Antibody substitutions against a Megasphaera helix-turn-helix protein

The target is a DNA-binding helix-turn-helix protein from Megasphaera, possibly one domain of a longer chain. Its site combines the end of one helix, a short loop and the following helix, with a few residues nearby. The binder is an antibody Fv. Every structure and outcome here comes from a computer prediction, and none from an assay.

Target sequence: MPKVNLEFIKKRRKELHITQAEMATALGLSSSSGYNHYENGNRRFTANIMPMMAKILKCSIENLYT

Starting Fv: VH: QVQLQQPGAELVKPGASVKLSCKASGYTFTDYFMHWVKQRPGRGLEWIGRIAPDDGGAAYNEKFKSKATLQVDKPSSTAYMQLSSLTSEDSAVYYCARTWGRDPTRIDYWGQGTTLTVSS VL: QAVVTQESALTTSPGETVTLTCRSSTGAVTTGSAANWVQEKPDHLFTGLIGGTSNRIPGVPARFSGSLIGDKAALTITGGQTEDEAIYFCALFQVPRWVFGGGTKLTVL

Predicted complex (target, then binder):
Amino acid sequence: MPKVNLEFIKKRRKELHITQAEMATALGLSSSSGYNHYENGNRRFTANIMPMMAKILKCSIENLYT
Amino acid sequence: QVQLQQPGAELVKPGASVKLSCKASGYTFTDYFMHWVKQRPGRGLEWIGRIAPDDGGAAYNEKFKSKATLQVDKPSSTAYMQLSSLTSEDSAVYYCARTWGRDPTRIDYWGQGTTLTVSS
Amino acid sequence: QAVVTQESALTTSPGETVTLTCRSSTGAVTTGSAANWVQEKPDHLFTGLIGGTSNRIPGVPARFSGSLIGDKAALTITGGQTEDEAIYFCALFQVPRWVFGGGTKLTVL
């Protein structure tokens, strides 16, 4: 069963020089700490934001999963 | 009272480099991104890039990656943009502007701009 | 990269309400676009008005409001004044970059 690849997401965000606050803004989240909870595994990414995640991180949706 | 101070004008020769400054005051410098914006007559505004002053992480508009280098000096609360290999296309007014690092949804304060003239 | 489009010019009168719009070539403007509105007055005087779609920057008069209307960002000036004659730029966030529109010249007659 594929799982969200948190290490890839974190690495790719940093490669693109995007801050967590900027990710939160682009995803329409209320705060950067809300994004931090997703990226650190404290909250599961919802399926509805994964297409936008792939667009922001300039990767395929498949890359977001192990 | 937030202020972003920029020199009013710079005159440089083609082929040279210039380092434009933006001295911040009235706030905690490391809490805000510093953005740089280019304005040419009839061409509107172009975002060049931004730098996070806490760790120096910069993001650039692809158009300017080979032209501009963003830096900060934390002790002096000053942001810098170096422009290299200057041509007449680089003659413009350059602004610094800030966004809050924790919620970068508002570009709230702007410098007065530096007019760069690249001329023989 | 998106092209951000604004009306090139609009004319209004003192006391009237005028709405400026800001459109993206890549699709609907959303809250994630964090639309900003910036006023330019003579001698390159830039003043931030609105950010995050609708959040007025402190010190900006209440007659300026920001919103989403349909697929566009909008700046509404309710009861415009002669000093509102200026060029208004919108900026849309396409992480991590900002894309500016071409600006709207507002004339107040």
């Amino acid at each position: 069963m594929p799982k969200v690849n948190l290490e890839f997401i974190k690495k790719r965000r940093k490669e693109l020089h995007i801050t967590q606050a900027e990710m939160a803004t682009a995803l329409g989240l209320s705060s950067s700490s809300g994004y931090n909870h997703y990226e650190n595994g404290n909250r599961r990414f919802t399926a509805n934001i994964m297409p936008m995640m792939a667009k922001i991180l300039k990767c395929s949706i498949e890359n977001l999963y192990t | 009272q937030v202020q972003l101070q920029q020199p009013g004008a710079e005159l440089v020769k083609p082929g040279a480099s210039v380092k434009l400054s933006c001295k911040a005051s009235g706030y905690t410098f490391t809490d805000y991104f510093m953005h740089w914006v280019k304005q040419r007559p009839g061409r509107g505004l172009e975002w060049i890039g931004r730098i996070a002053p806490d760790d120096g992480g910069a993001a650039y508009n692809e158009k300017f990656k080979s032209k501009a280098t963003l830096q900060v000096d934390k002790p002096s609360s000053t942001a810098y943009m170096q422009l290299s290999s200057l041509t007449s296309e680089d003659s413009a007014v350059y602004y610094c502007a800030r966004t809050w690092g924790r919620d970068p949804t508002r570009i709230d304060y702007w410098g007065q701009g530096t007019t760069l003239t690249v001329s023989s | 990269q998106a092209v951000v489009t604004q009306e090139s010019a609009l004319t209004t009168s003192p006391g009237e309400t005028v709405t400026l719009t800001c459109r993206s070539s890549t699709g609907a403007v959303t809250t994630g676009s964090a639309a900003n509105w910036v006023q330019e007055k003579p001698d390159h005087l830039f003043t931030g008005l609105i950010g995050g779609t609708s959040n007025r920057i402190p010190g900006v008069p209440a007659r300026f409001s920001g919103s989403l209307i349909g697929d566009k960002a909008a700046l509404t000036i309710t009861g415009g004044q002669t000093e509102d004659e200026a060029i208004y730029f919108c900026a849309l966030f396409q992480v991590p970059r900002w894309v500016f529109g071409g600006g709207t010249k507002l004339t107040v007659l």

Residues are numbered sequentially along each chain, not by an antibody convention. At the outset, heavy-chain F33, R50, P104 and T105 and light-chain F93, V95 and P96 meet the target, mostly between its H17 and A26. Each mutant is made from the working design, the best so far, and compared with it.

1. Do heavy-chain R50→V and D103→L leave binding unchanged? Prediction: No, it falls sharply. R50, in CDR-H2, forms a salt bridge with target E22 and a hydrogen bond to the backbone of target H17. Valine can do neither. D103, in CDR-H3, only grazes target A21 and T25, so losing arginine is the likelier reason the mutant cannot be placed reliably.

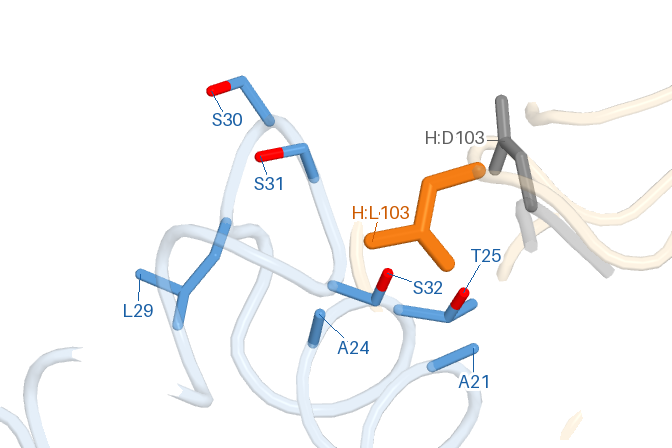
Heavy-chain D103→L overlaid on the earlier pose near target A21, T25 and S30, with the old side chain gray, the new one orange and the target blue. Dashes in these pictures mark polar contacts in a single prediction; some don't hold up in repeat predictions, and the text doesn't count them.

2. Would you expect heavy-chain D103→I to destabilise the complex? Prediction: No, it is likely stabilised. Where aspartate skims target A21 and T25, isoleucine rests against target S30 and S31. Extra packing, or removing a charge with no partner, may explain the gain. This becomes the working design.

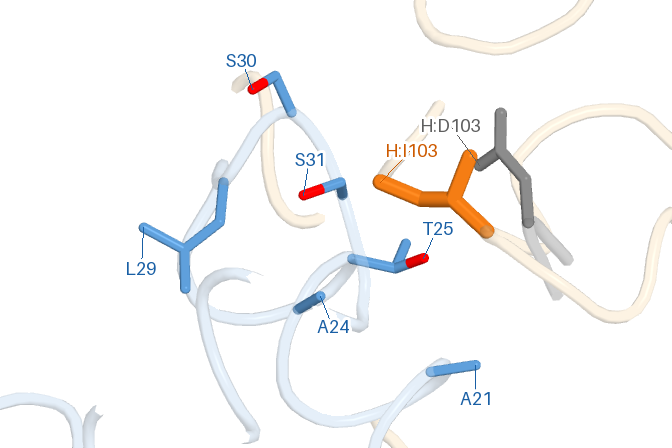
Heavy-chain D103→I with target A21, T25, S30 and S31.

3. What verdict describes the effect of heavy-chain G101→A with light-chain G32→K on binding? Prediction: Decline. Alanine in CDR-H3 brushes target A21 just as glycine does. Lysine in CDR-L1 trades faint contact with target T25, A26 and G28 for packing against L27 and G28, while heavy-chain I103 loses target S31. A new contact evidently need not improve the whole interface.

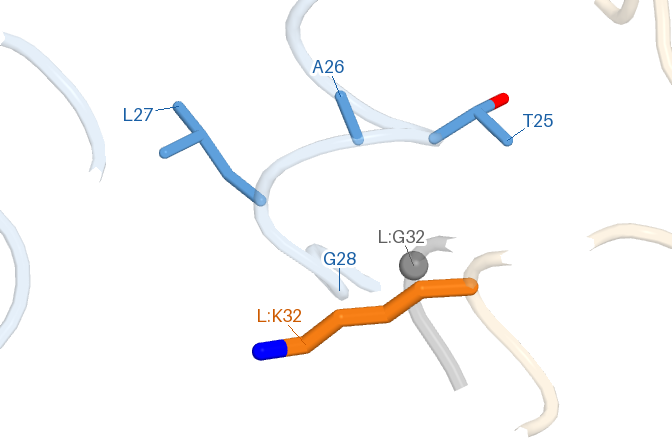
Light-chain G32→K beside target T25 to G28.

4. Would heavy-chain F33→L with R50→N be a gain or a loss for binding? Prediction: A large loss. The F33 ring, in CDR-H1, lies against target T19 and E22, and leucine offers less surface. Asparagine is uncharged and shorter than arginine, so the salt bridge to E22 cannot survive. No dependable binding mode emerges.

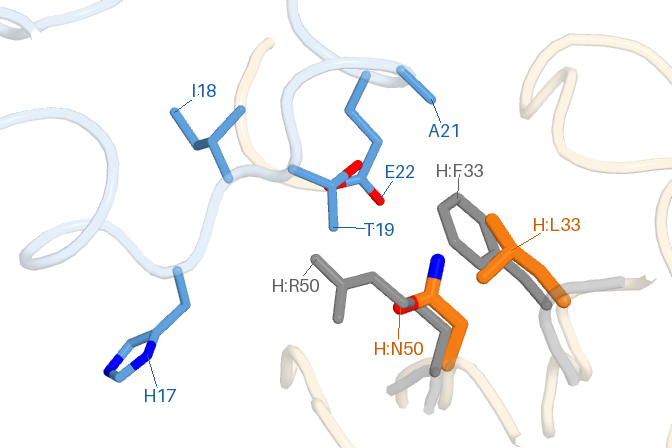
Heavy-chain R50→N and F33→L overlaid on the earlier pose near target H17, T19 and E22.

5. Do heavy-chain G101→K and light-chain P96→F leave binding unchanged? Prediction: No, it drops steeply. Lysine puts a long, charged side chain where glycine skirts target A21. Phenylalanine replaces a proline that sits against target I18 and probably shapes CDR-L3. Either could be why the Fv's position becomes uncertain.

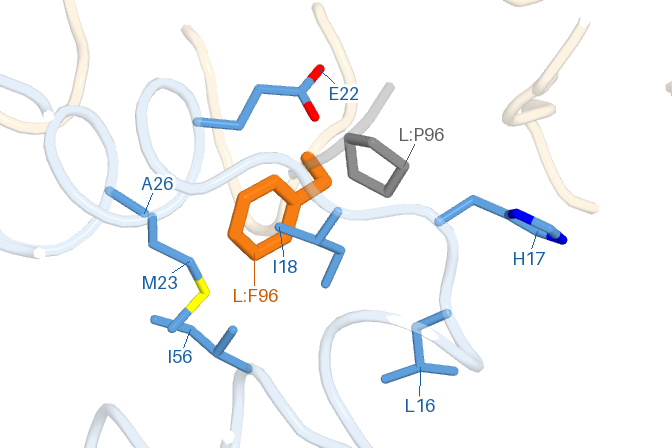
Light-chain P96→F near target L16, H17 and I18.

6. Would you expect light-chain F93→K and V95→W to destabilise the complex? Prediction: Yes, severely. In CDR-L3, F93 covers target E22 and T25, and V95 nestles among target I18, E22, A26 and I56. Tryptophan may overfill that largely nonpolar hollow, while lysine gives up a flat packing face. The mutant finds no convincing fit.

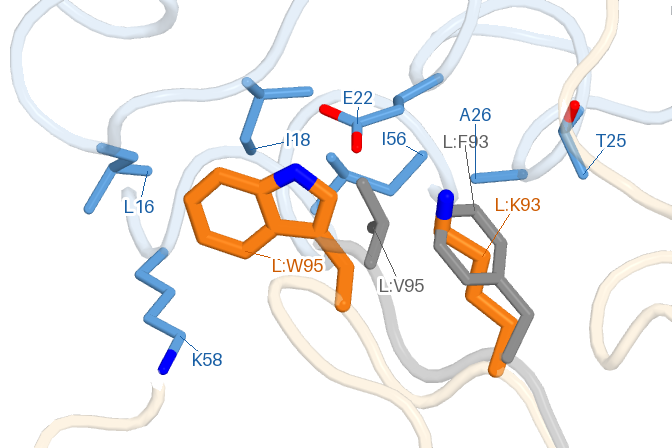
Light-chain V95→W and F93→K overlaid on the earlier pose near target I18, E22, T25, A26 and I56.

7. What does light-chain G32→S do to binding? Prediction: Decline, and a large one. Glycine has only glancing contact with target T25, A26 and G28, yet serine alone leaves the complex poorly defined. Perhaps the loop needs glycine's backbone freedom. Size is not a sufficient explanation, since the mutant with lysine here keeps its place on the target.

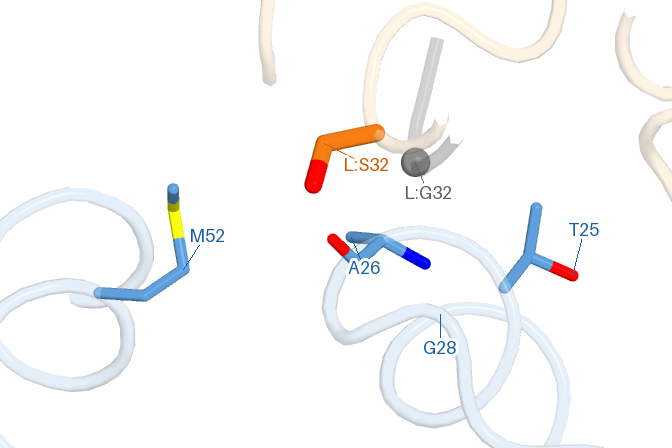
Light-chain G32→S overlaid on the earlier pose near target T25, A26 and G28.

8. Would heavy-chain F33→V with R102→K be a gain or a loss for binding? Prediction: Neither, it stays about the same. Valine gives up the ring's contact with target T19 and E22. In CDR-H3, the backbone hydrogen bond from R102 to target S32 gives way to lysine's light touch on A21 and S32. Both contacts appear dispensable, and the working design is retained.

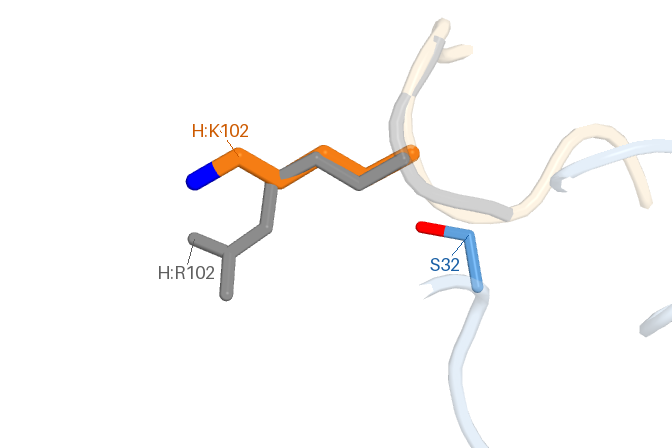
Heavy-chain R102→K beside target S32.

9. Does heavy-chain T105→R leave binding unchanged? Prediction: No, it goes far down. This CDR-H3 threonine fits against target T25, and with arginine no reliable arrangement is found. The substitution stands alone, suggesting that the spot cannot accommodate such length or charge.

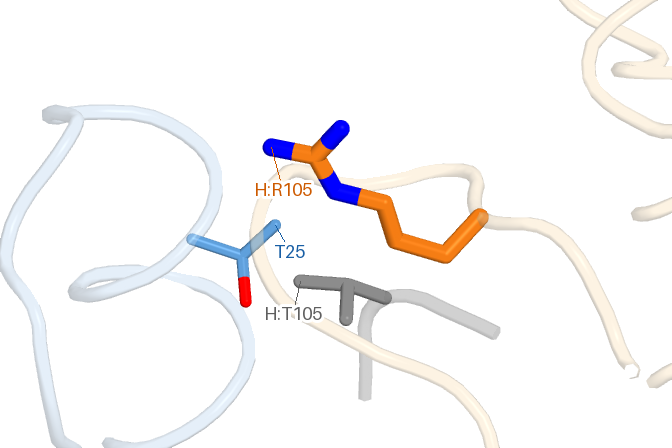
Heavy-chain T105→R beside target T25.

10. Would you expect heavy-chain R50→D and P104→I to destabilise the complex? Prediction: Yes, greatly. Aspartate would face target E22 with a like charge. Isoleucine replaces a rigid CDR-H3 proline seated on target A21 and E22. Both partners of that glutamate change together, and the docking becomes unreliable.

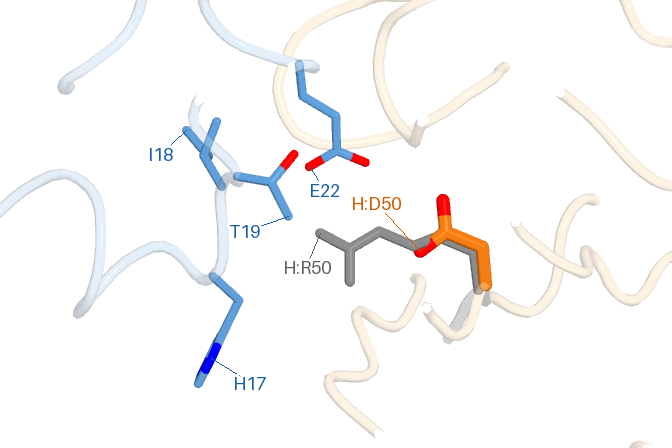
Heavy-chain R50→D overlaid on the earlier pose near target H17 and E22.

11. Which word sums up the effect of heavy-chain A58→H with G101→T on binding? Prediction: Improvement. Histidine in CDR-H2 just reaches target H17, and threonine just reaches target A21, as their predecessors do. Heavy-chain I103 even loses its packing with target S31. The contacts do not explain the gain, but both substitutions enter the working design.

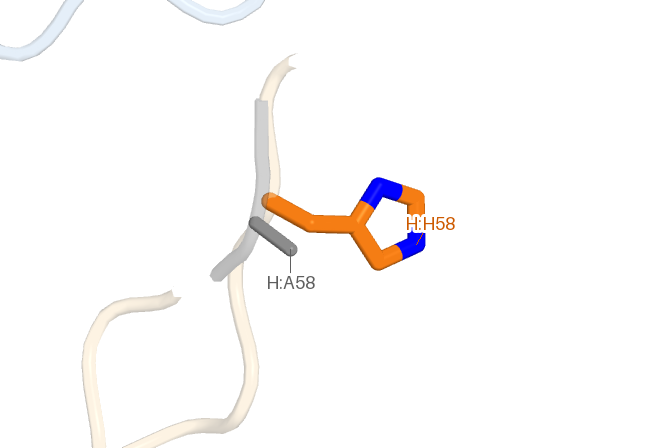
Heavy-chain A58→H, with no target residue close enough to be drawn.

12. Would heavy-chain P104→S with light-chain F93→K be a gain or a loss for binding? Prediction: A heavy loss. Proline against target A21 and E22, and phenylalanine against E22 and T25, both give way to more flexible, polar residues. The Fv has no clear seat, plausibly because its nonpolar cover over this helix is gone.

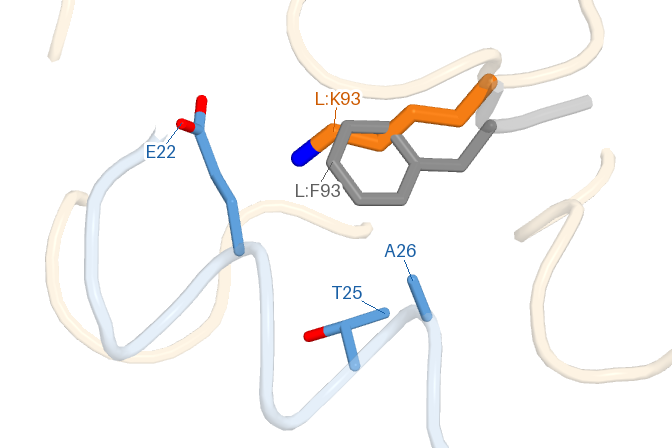
Light-chain F93→K near target E22, T25 and A26.

13. Do heavy-chain R50→I and R102→S leave binding unchanged? Prediction: No, it weakens greatly. Isoleucine cannot supply the polar links to target H17 and E22, whereas R102 by now only skims target A21 and S32. Position 50 is again the stronger suspect for the ill-defined complex.

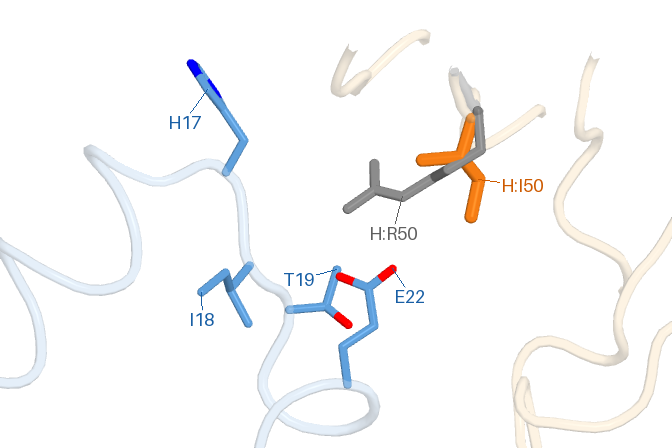
Heavy-chain R50→I overlaid on the earlier pose near target H17 and E22.

14. Would you expect heavy-chain A52→K and light-chain G32→S to destabilise the complex? Prediction: Yes, markedly. A52, in CDR-H2, has no lasting target contact, and G32 lightly meets target T25, A26 and G28. The placement becomes doubtful, as it does with that serine alone, so we learn little about lysine.

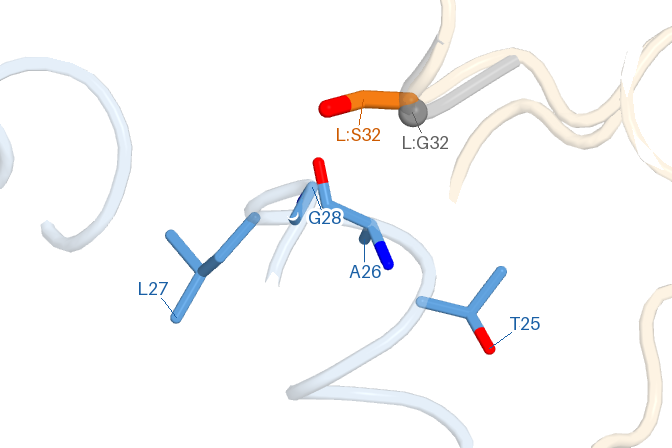
Light-chain G32→S overlaid on the earlier pose near target T25 to G28.

15. What change in binding follows heavy-chain H58→A with I103→T? Prediction: None, or nearly so. Alanine grazes target H17 as histidine does, and threonine drops isoleucine's remaining faint contact with target S30. Unless their effects cancel, neither histidine nor isoleucine seems essential. The working design stays as it is.

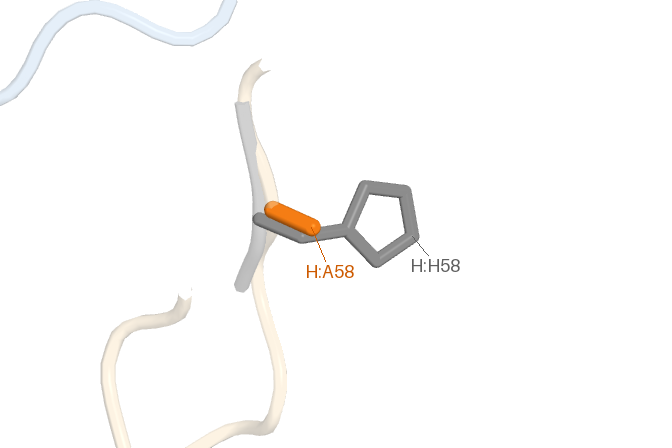
Heavy-chain H58→A, with no target residue close enough to be drawn.

16. Would heavy-chain I103→T with light-chain R97→T be a gain or a loss for binding? Prediction: A gain. Position 103 again lets go of target S30, and neither residue at 97, in CDR-L3, holds a steady contact. R97 lies near target K58 in the starting design, so relief of positive-charge repulsion is possible, though neither substitution is tested alone. Both are carried forward.

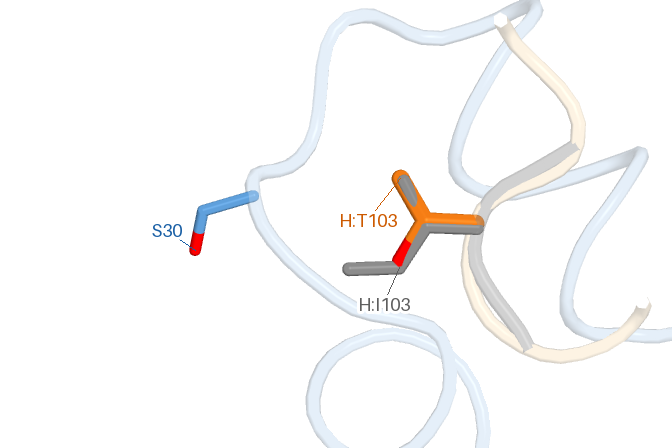
Heavy-chain I103→T near target S30.

17. Do heavy-chain R50→E and P104→S leave binding unchanged? Prediction: No, it falls a long way. Glutamate would turn attraction to target E22 into repulsion and forfeit the hydrogen bond to target H17. Serine removes the proline ring from target A21 and E22. No trustworthy fit remains.

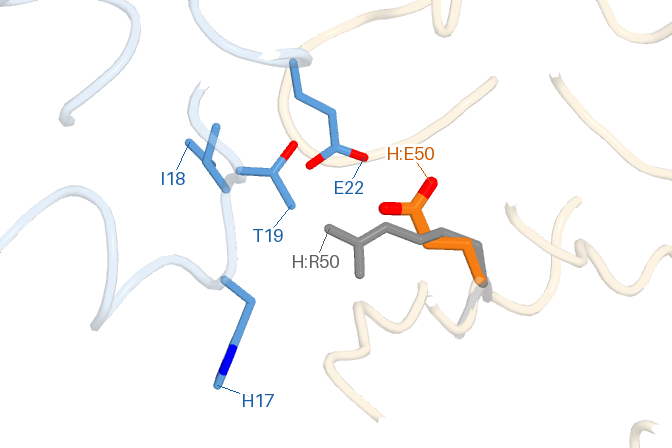
Heavy-chain R50→E overlaid on the earlier pose near target H17 and E22.

18. Would you expect heavy-chain R50→Y and light-chain V95→A to destabilise the complex? Prediction: Yes, substantially. Tyrosine can donate a hydrogen bond but has no positive charge for target E22. Alanine probably underfills the hollow lined by target I18, A26 and I56. The Fv again cannot be positioned with confidence.

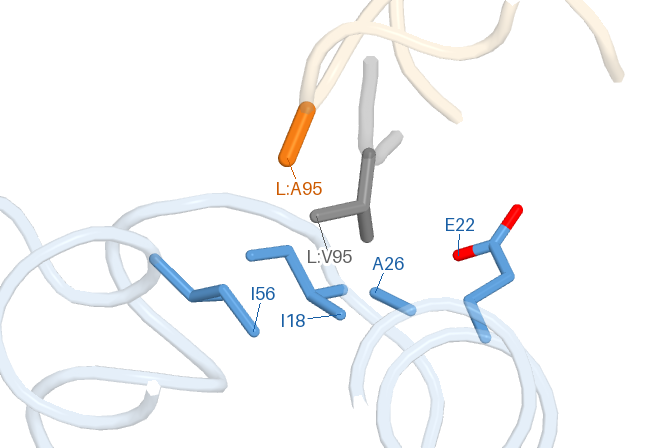
Light-chain V95→A overlaid on the earlier pose near target I18, E22, A26 and I56.

The best design overall is mutant 16, which carries heavy-chain A58→H, G101→T and D103→T and light-chain R97→T. Its predicted binding is far better than the start's, with a confidently modelled interface that keeps the original core contacts.

Final Fv: VH: QVQLQQPGAELVKPGASVKLSCKASGYTFTDYFMHWVKQRPGRGLEWIGRIAPDDGGHAYNEKFKSKATLQVDKPSSTAYMQLSSLTSEDSAVYYCARTWTRTPTRIDYWGQGTTLTVSS VL: QAVVTQESALTTSPGETVTLTCRSSTGAVTTGSAANWVQEKPDHLFTGLIGGTSNRIPGVPARFSGSLIGDKAALTITGGQTEDEAIYFCALFQVPTWVFGGGTKLTVL

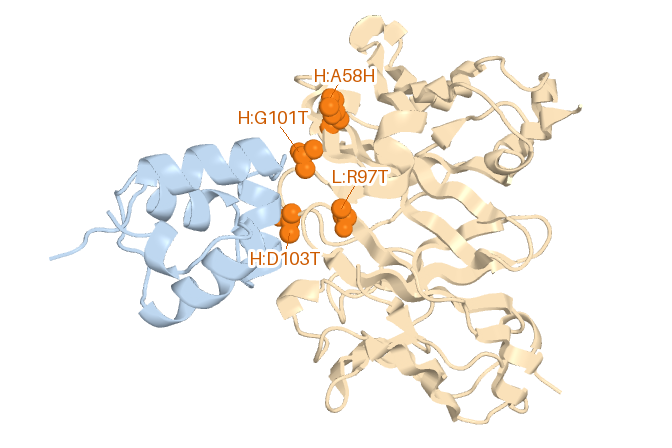
The final complex, with the target pale blue, the binder pale orange and side chains that differ from the start as orange spheres.

What does this target want from a binder? The predictions favor arginine at heavy-chain 50, reaching target E22 and the H17 backbone. Around it they favor close packing: heavy-chain P104 and T105 against target A21, E22 and T25, the light-chain F93 ring over E22 and T25, a medium nonpolar V95 among I18, A26 and I56, and P96 against I18. Heavy-chain F33 also packs here but appears replaceable. Of the other core residues, only T105 is changed alone, so their individual importance is inferred.

The predictions argue against neutral or acidic residues at heavy-chain 50, arginine at heavy-chain 105 and serine for light-chain G32. The modelled gains come at the rim, where uncharged residues at heavy-chain 103 and, less certainly, light-chain 97 are favored, along with the heavy-chain H58 and T101 pair.